Designing a minibinder for a Bacillus ACT domain protein

The target is an ACT domain-containing protein from Bacillus, possibly one domain of a longer chain.

Target sequence: MSEIFKTNIFCSSPINQIKVKKKEIDTMFPMPIFDQIVKEKIKVDFVHISVEEVLFSVENEKLAKAITIIEQLDYIPEINPGCIKVTIEGEAEFSGVPGIVAQVSSALWKQGVQILQAADSYKTIWVLIKEEDRKVAVDALWEAFNELNRFCREINKDKLSAVPC

The site combines a largely nonpolar helix (target P30 to V38), a strand with free backbone hydrogen-bonding groups (target V47 to S50), and a sheet surface around target K85 and W126.

The 72-residue starting binder: EEEELKKKLKALFKILELLKKKGGPYKLTLSLDMESGDISLIFEEGVTKEEEEKYYKIFDEALRESLELEEQ

Modelled complex:
Amino acid sequence: MSEIFKTNIFCSSPINQIKVKKKEIDTMFPMPIFDQIVKEKIKVDFVHISVEEVLFSVENEKLAKAITIIEQLDYIPEINPGCIKVTIEGEAEFSGVPGIVAQVSSALWKQGVQILQAADSYKTIWVLIKEEDRKVAVDALWEAFNELNRFCREINKDKLSAVPC
Amino acid sequence: EEEELKKKLKALFKILELLKKKGGPYKLTLSLDMESGDISLIFEEGVTKEEEEKYYKIFDEALRESLELEEQ
């Protein structure tokens, strides 16, 4: 009996979300920040970049140094400490499942878990949450995927036509 | 490695620049997962499905152009 959704859920070690907003006239944003981050050998993850702001996460040991860099460049960082990145990795592309990201978001929201950052790609969904929500979030995600597997089995009774992976 | 981060950020900025030229004033967020190297699009609330498709077409074009620059 194969699952239509075969997934794994991974949690990172503790990390801290940093948000930096662009200044009014700031043609180099955000490269000076990352140039210094690289020089100081600060590992970053979960990098979100838009025209107006960047988000990225750093480990506890590097947080103070990252803040110093940002403030020395005359930015005001917004910090959300005590986070984890939860990675949901499937065997097949998630794009073939209607509303998968919405269902993940709904499952977490129903349990009172605030999603601080989210992204998705071909086989993977990432969410950033508070570390204190780890167990509730992981349990909610597994329950959501168990329900999705049951739903997909019911509408794909003729599984022989389904994409194998 | 630090050079991989810089390469990926440069590609992201190129993609953002192209999206701005083709996509108008809509705010988009590009996400980079450092572990996998995956880049994805994040749309603001209120973006229609038609607009998402337009932006994905622009994104595909920008990504292809960015990869060609990287090969040089």

Its first helix lies against the target's helix, its first strand pairs with the target's strand, and its second strand crosses the sheet. All structures and binding effects here are computed, not measured. Every mutation is in the binder, and each trial starts from the running best.

Problem 1. What follows from E to L at position 2 and I to G at position 42?

Solution. Predicted binding is about unchanged, so the start remains the running best. At the tip of the first helix, a salt bridge with target K41 becomes packing against it. In the second strand, glycine gives up contact with target H48 and A119. Neither original side chain seems essential.

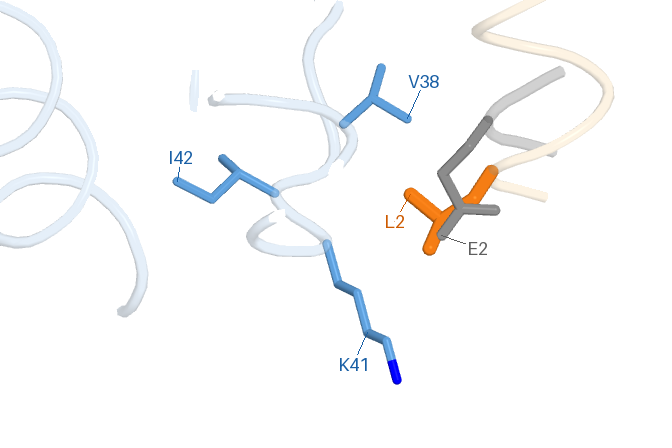
E to L at position 2 beside target V38, K41 and I42, with the old side chain gray, the new one orange and target residues blue. These views use one predicted model apiece and draw its polar contacts as dashes; some don't hold up in repeat predictions, and the text doesn't count them.

Problem 2. How does the binder take K to R at position 27, L to M at 30, L to V at 32 and E to F at 35?

Solution. The variant is predicted to bind less well and is dropped. It cannot be placed reliably on the target. Binder L30 and L32 made backbone hydrogen bonds to target I49 and V47, so changing them may unsettle the strand pairing.

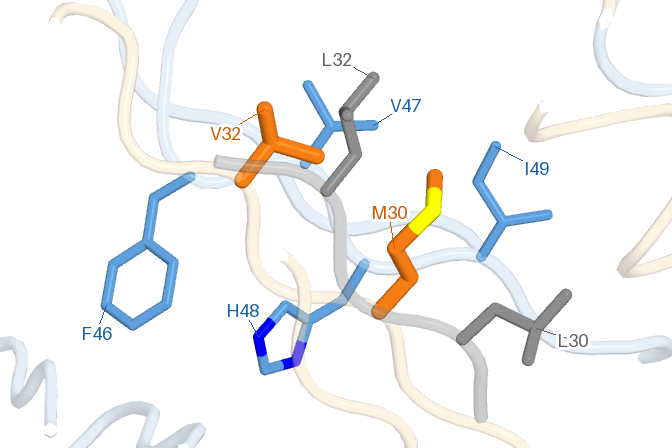
L to M at position 30 and L to V at 32, overlaid on the earlier pose near target F46 to I49.

Problem 3. What about L to A at position 12, L to H at 30, M to V at 34 and S to G at 40?

Solution. A large predicted loss rules this set out, and no dependable binding arrangement emerges. All the original residues touched the target: binder L12 and L30 at target I49, M34 at target D45, and S40 at target D120. The blame cannot be divided.

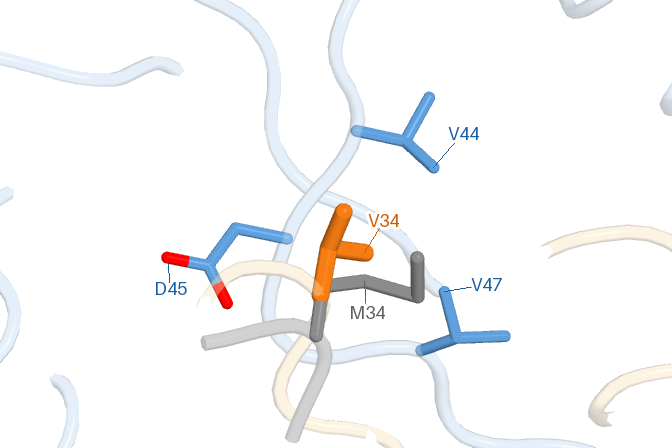
M to V at position 34 beside target V44, D45 and V47.

Problem 4. Suppose we make L to D at position 28, L to W at 30, M to H at 34 and S to V at 36?

Solution. This scores far below the running best for predicted binding and is discarded. Its placement is again uncertain. A new charge and a bulky ring in the pairing strand are plausible causes, though the loop mutations may contribute.

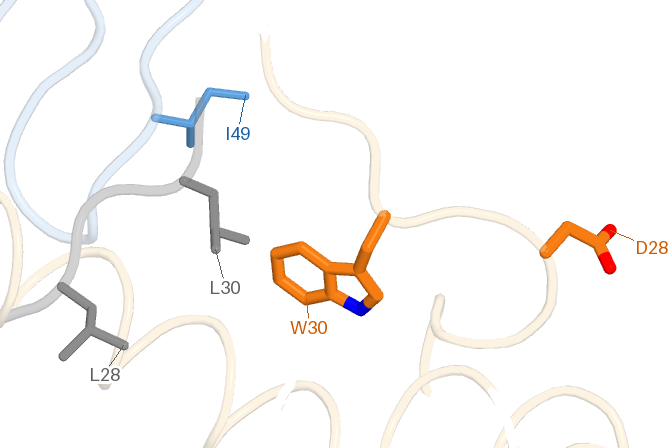
L to D at position 28 and L to W at 30, superimposed on the earlier pose near target I49.

Problem 5. What comes of F to M at position 13 and K to L at 27?

Solution. Predicted binding holds about level, and neither is kept. In the first helix, methionine retains the ring's contacts with target P30 and M31 but lets go of target I49. Position 27 has no lasting target contact either way.

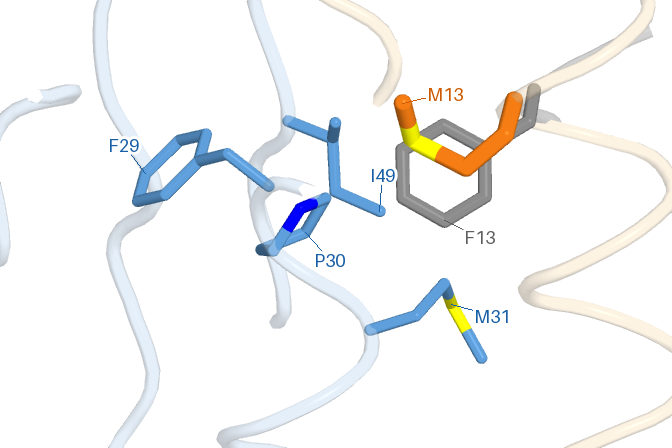
F to M at position 13 among target F29, P30, M31 and I49.

Problem 6. How do L to F at position 16 and P to A at 25 fare?

Solution. Predicted binding is greatly improved, giving a new running best. On the first helix, leucine reached only target I49, whereas phenylalanine also covers target S50 and V51. The loop alanine just grazes target V51. Broader burial by the ring is the likelier explanation, although the mutations are not tested apart.

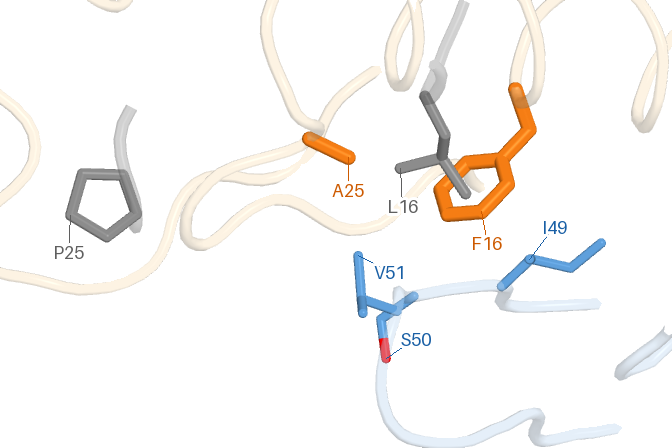
L to F at position 16 and P to A at 25 beside target I49, S50 and V51.

Problem 7. What happens with L to I at position 28 and D to L at 33?

Solution. There is little predicted change, and the running best stands. Position 28 stays at the fringe. In the first strand, D33 had a salt bridge to target K85 and a hydrogen bond to target W126, but sat near the like-charged target D45. Leucine instead packs against target F46 and W126, apparently an even trade.

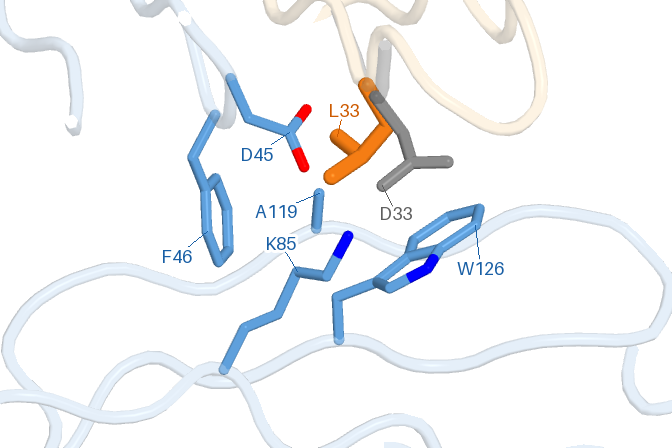
D to L at position 33 among target D45, F46, K85, A119 and W126.

Problem 8. What do F to M at position 13 and S to Y at 36 do together?

Solution. They are predicted to improve binding and are carried forward. The loop serine only brushed target W126; tyrosine lies against target T87, E89 and W126 and hydrogen-bonds to E89. Methionine keeps target P30, M31 and F34 while losing I49. Since it made little difference in trial 5, tyrosine probably supplies the gain.

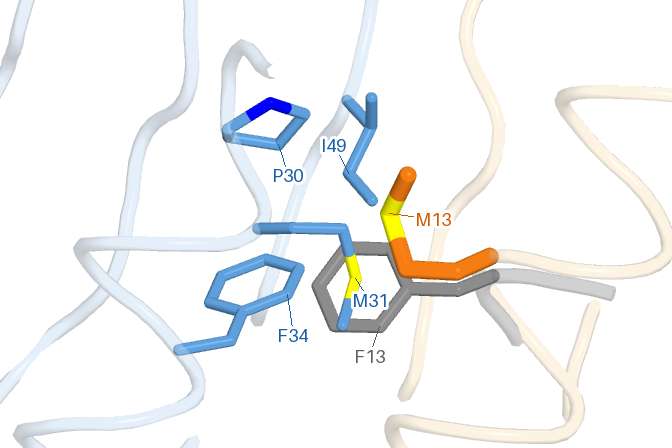
F to M at position 13 beside target P30, M31, F34 and I49.

Problem 9. Where do L to E at position 5, A to F at 25, L to I at 32 and Y to N at 36 lead?

Solution. Predicted binding is sharply reduced, so none is retained. Asparagine loses the tyrosine's contacts, and isoleucine loses a backbone hydrogen bond to target F46. Glutamate puts a charge where leucine packed against target V38 and V44, though it hydrogen-bonds to the latter's backbone. These costs seem to outweigh the new phenylalanine's packing against target S50 and V51.

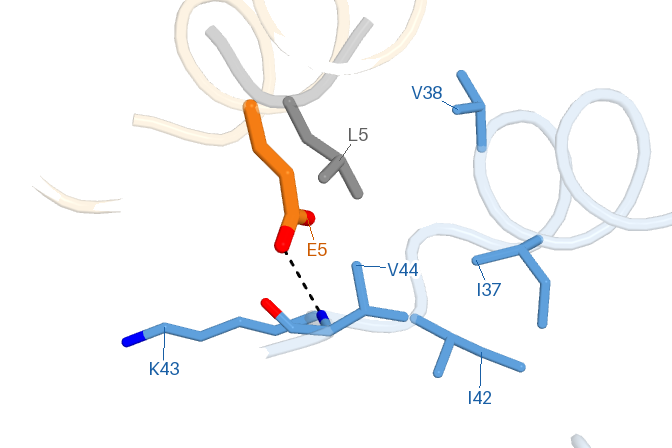
L to E at position 5 near target I37, V38 and I42 to V44.

Problem 10. What is the effect of L to V at position 32 and E to M at 35?

Solution. The pair is predicted to impair binding severely and is set aside. Valine loses the packing against target V47 and the backbone bond to target F46. Methionine removes the loop's salt bridge with target K85, along with its repulsion from target D45. Either lost interaction could matter.

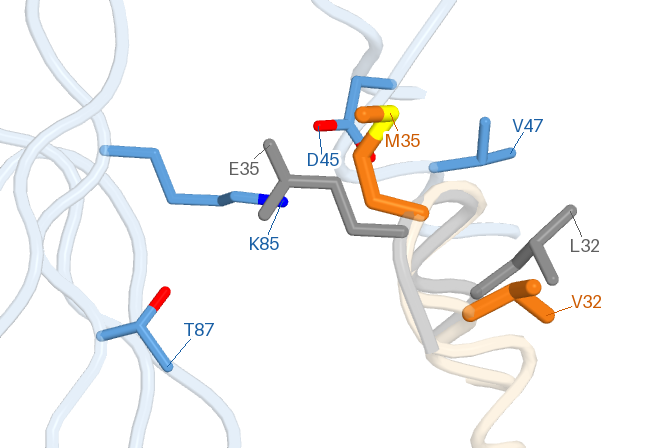
L to V at position 32 and E to M at 35 near target D45, V47, K85 and T87.

Problem 11. And T to V at position 29, D to E at 38, F to V at 43 and Y to E at 56?

Solution. Predicted binding is much the same, and the running best stays. Valine, shaped like threonine, still rests on target H48. Glutamate at 38 keeps target W126 and adds a hydrogen bond to target S121, without evident benefit. Positions 43 and 56 lie off the interface.

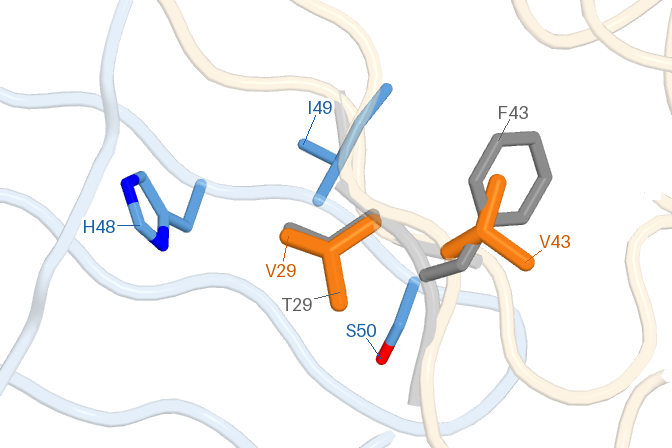
T to V at position 29 and F to V at 43, with target H48, I49 and S50.

Problem 12. What results from E to K at position 35 and S to F at 40?

Solution. The predicted loss is large, and both are rejected. Lysine cannot form the salt bridge with the positive target K85. In the second strand, phenylalanine exchanges a hydrogen bond to the backbone of target D120 for packing against target A119, S121 and W126. Contacts with target V44, F46 and V47 disappear elsewhere, suggesting a shifted fit.

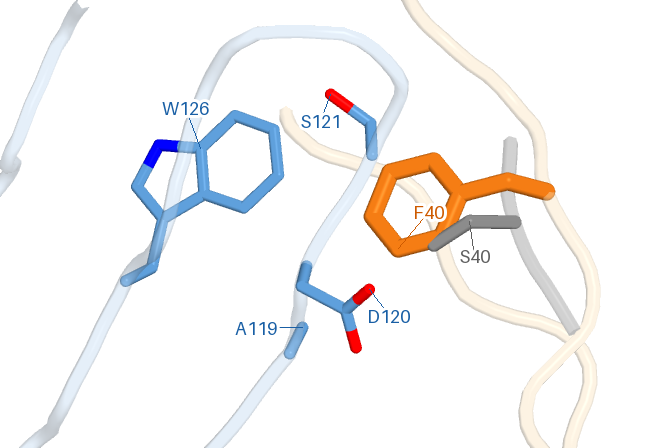
S to F at position 40 beside target A119, D120, S121 and W126.

Problem 13. What do we expect from E to G at position 1, E to M at 2, A to G at 62 and R to E at 64?

Solution. This scores above the running best in predicted binding and replaces it. Glutamate at 2 touched only target K41, while methionine also reaches the nonpolar target V38 and I42, further than leucine did in trial 1. That may explain the gain, but the other mutations, all off the interface, could act indirectly.

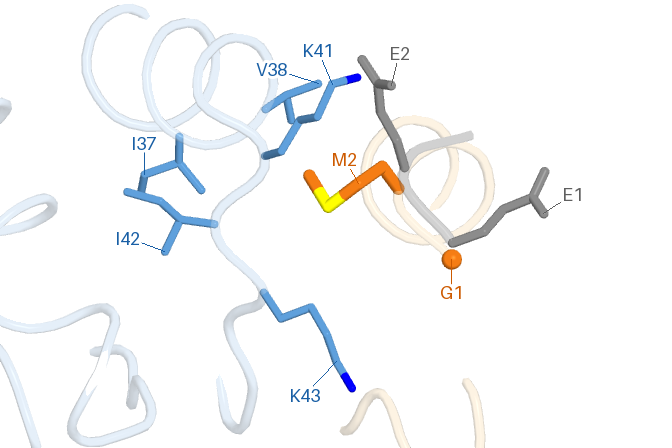
E to M at position 2 and E to G at 1 near target I37, V38 and K41 to K43.

Problem 14. How about Y to S at position 26 and L to V at 28?

Solution. Predicted binding hardly moves, so neither is adopted. Serine newly skims target V51, and valine, like leucine, only skirts target I49 and S50. These side chains seem peripheral.

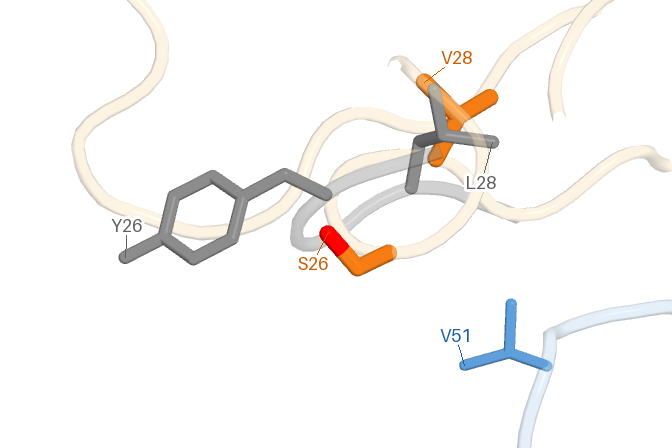
L to V at position 28 and Y to S at 26 near target V51.

Problem 15. What do L to E at position 18 and K to E at 20 bring?

Solution. They bring a steep predicted loss and are abandoned. No trustworthy placement is found. Neither original residue held the target, so contacts do not explain this; the added negative charge might disturb the binder's first helix.

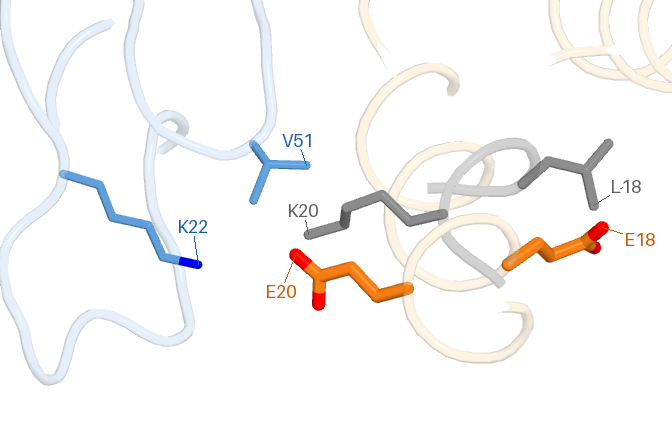
K to E at position 20 and L to E at 18, with target K22 and V51.

Problem 16. What follows L to F at position 12 and L to V at 30?

Solution. Predicted binding falls far below the running best, which stays. Phenylalanine keeps target I49 but loses target V47, and contacts rearrange along the binder's helix. Valine preserves the backbone bond to target I49. The altered shapes may change how helix and strand sit together.

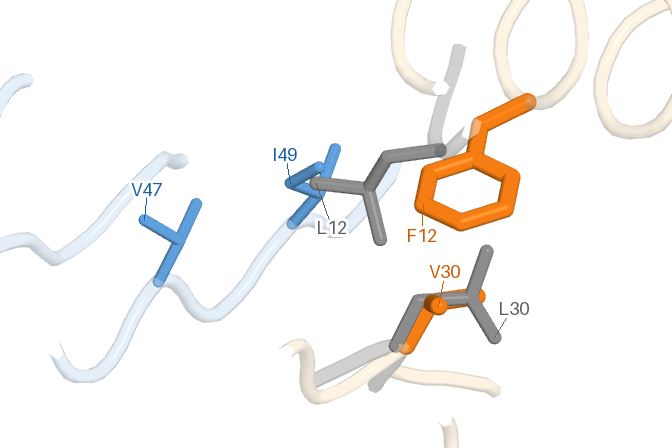
L to V at position 30 and L to F at 12 beside target V47 and I49.

Problem 17. What happens with K to E at position 20 and E to R at 52?

Solution. Predicted binding is essentially unchanged, and neither is kept. Glutamate at 20 only grazes target V51, and position 52, in the second helix, makes no stable target contact. This points to position 18 as the trouble in trial 15, unless the arginine compensates here.

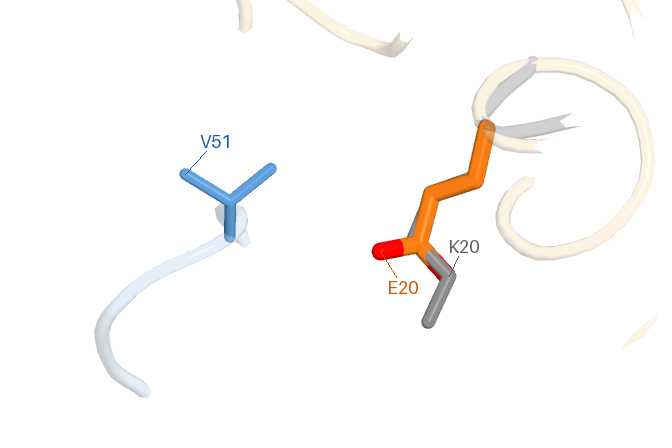
K to E at position 20 near target V51.

The overall best comes from trial 13 and combines the mutations of trials 6, 8 and 13. It is predicted to bind far better than the start, with a confidently modelled interface.

Final sequence: GMEELKKKLKALMKIFELLKKKGGAYKLTLSLDMEYGDISLIFEEGVTKEEEEKYYKIFDEGLEESLELEEQ

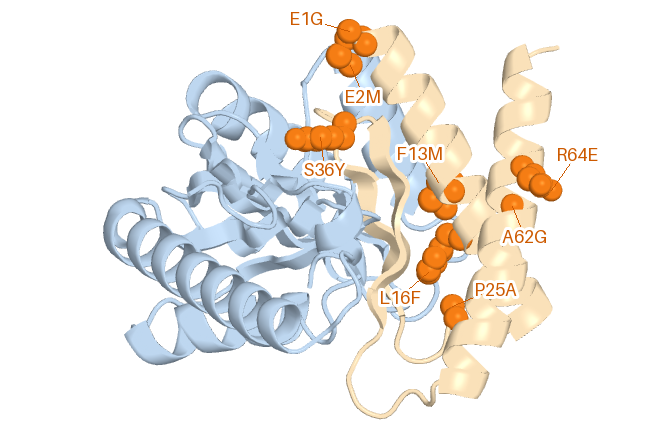
The final complex, with the target pale blue, the binder pale orange and side chains that differ from the start as orange spheres.

What does this target want? The predictions favor a nonpolar face on the binder's first helix: M2 against target V38 and I42, L5, L9 and L12 along target V44, F34, V47 and I49, methionine or phenylalanine at 13, and an aromatic ring at 16 spanning target I49 to V51. They favor backbone pairing with target F46 to I49, with leucines at binder positions 30 and 32. In the following loop, they favor M34, an acidic residue at 35 near target K85, and a tyrosine at 36 reaching target E89 and W126.

Binder positions 28, 29, 33, 38 and 42 appear more forgiving. The predictions argue against charge at 5 or 18, resizing L12, and replacing L30, L32, M34, E35, Y36 or S40, though each warning rests on mutations made in combination.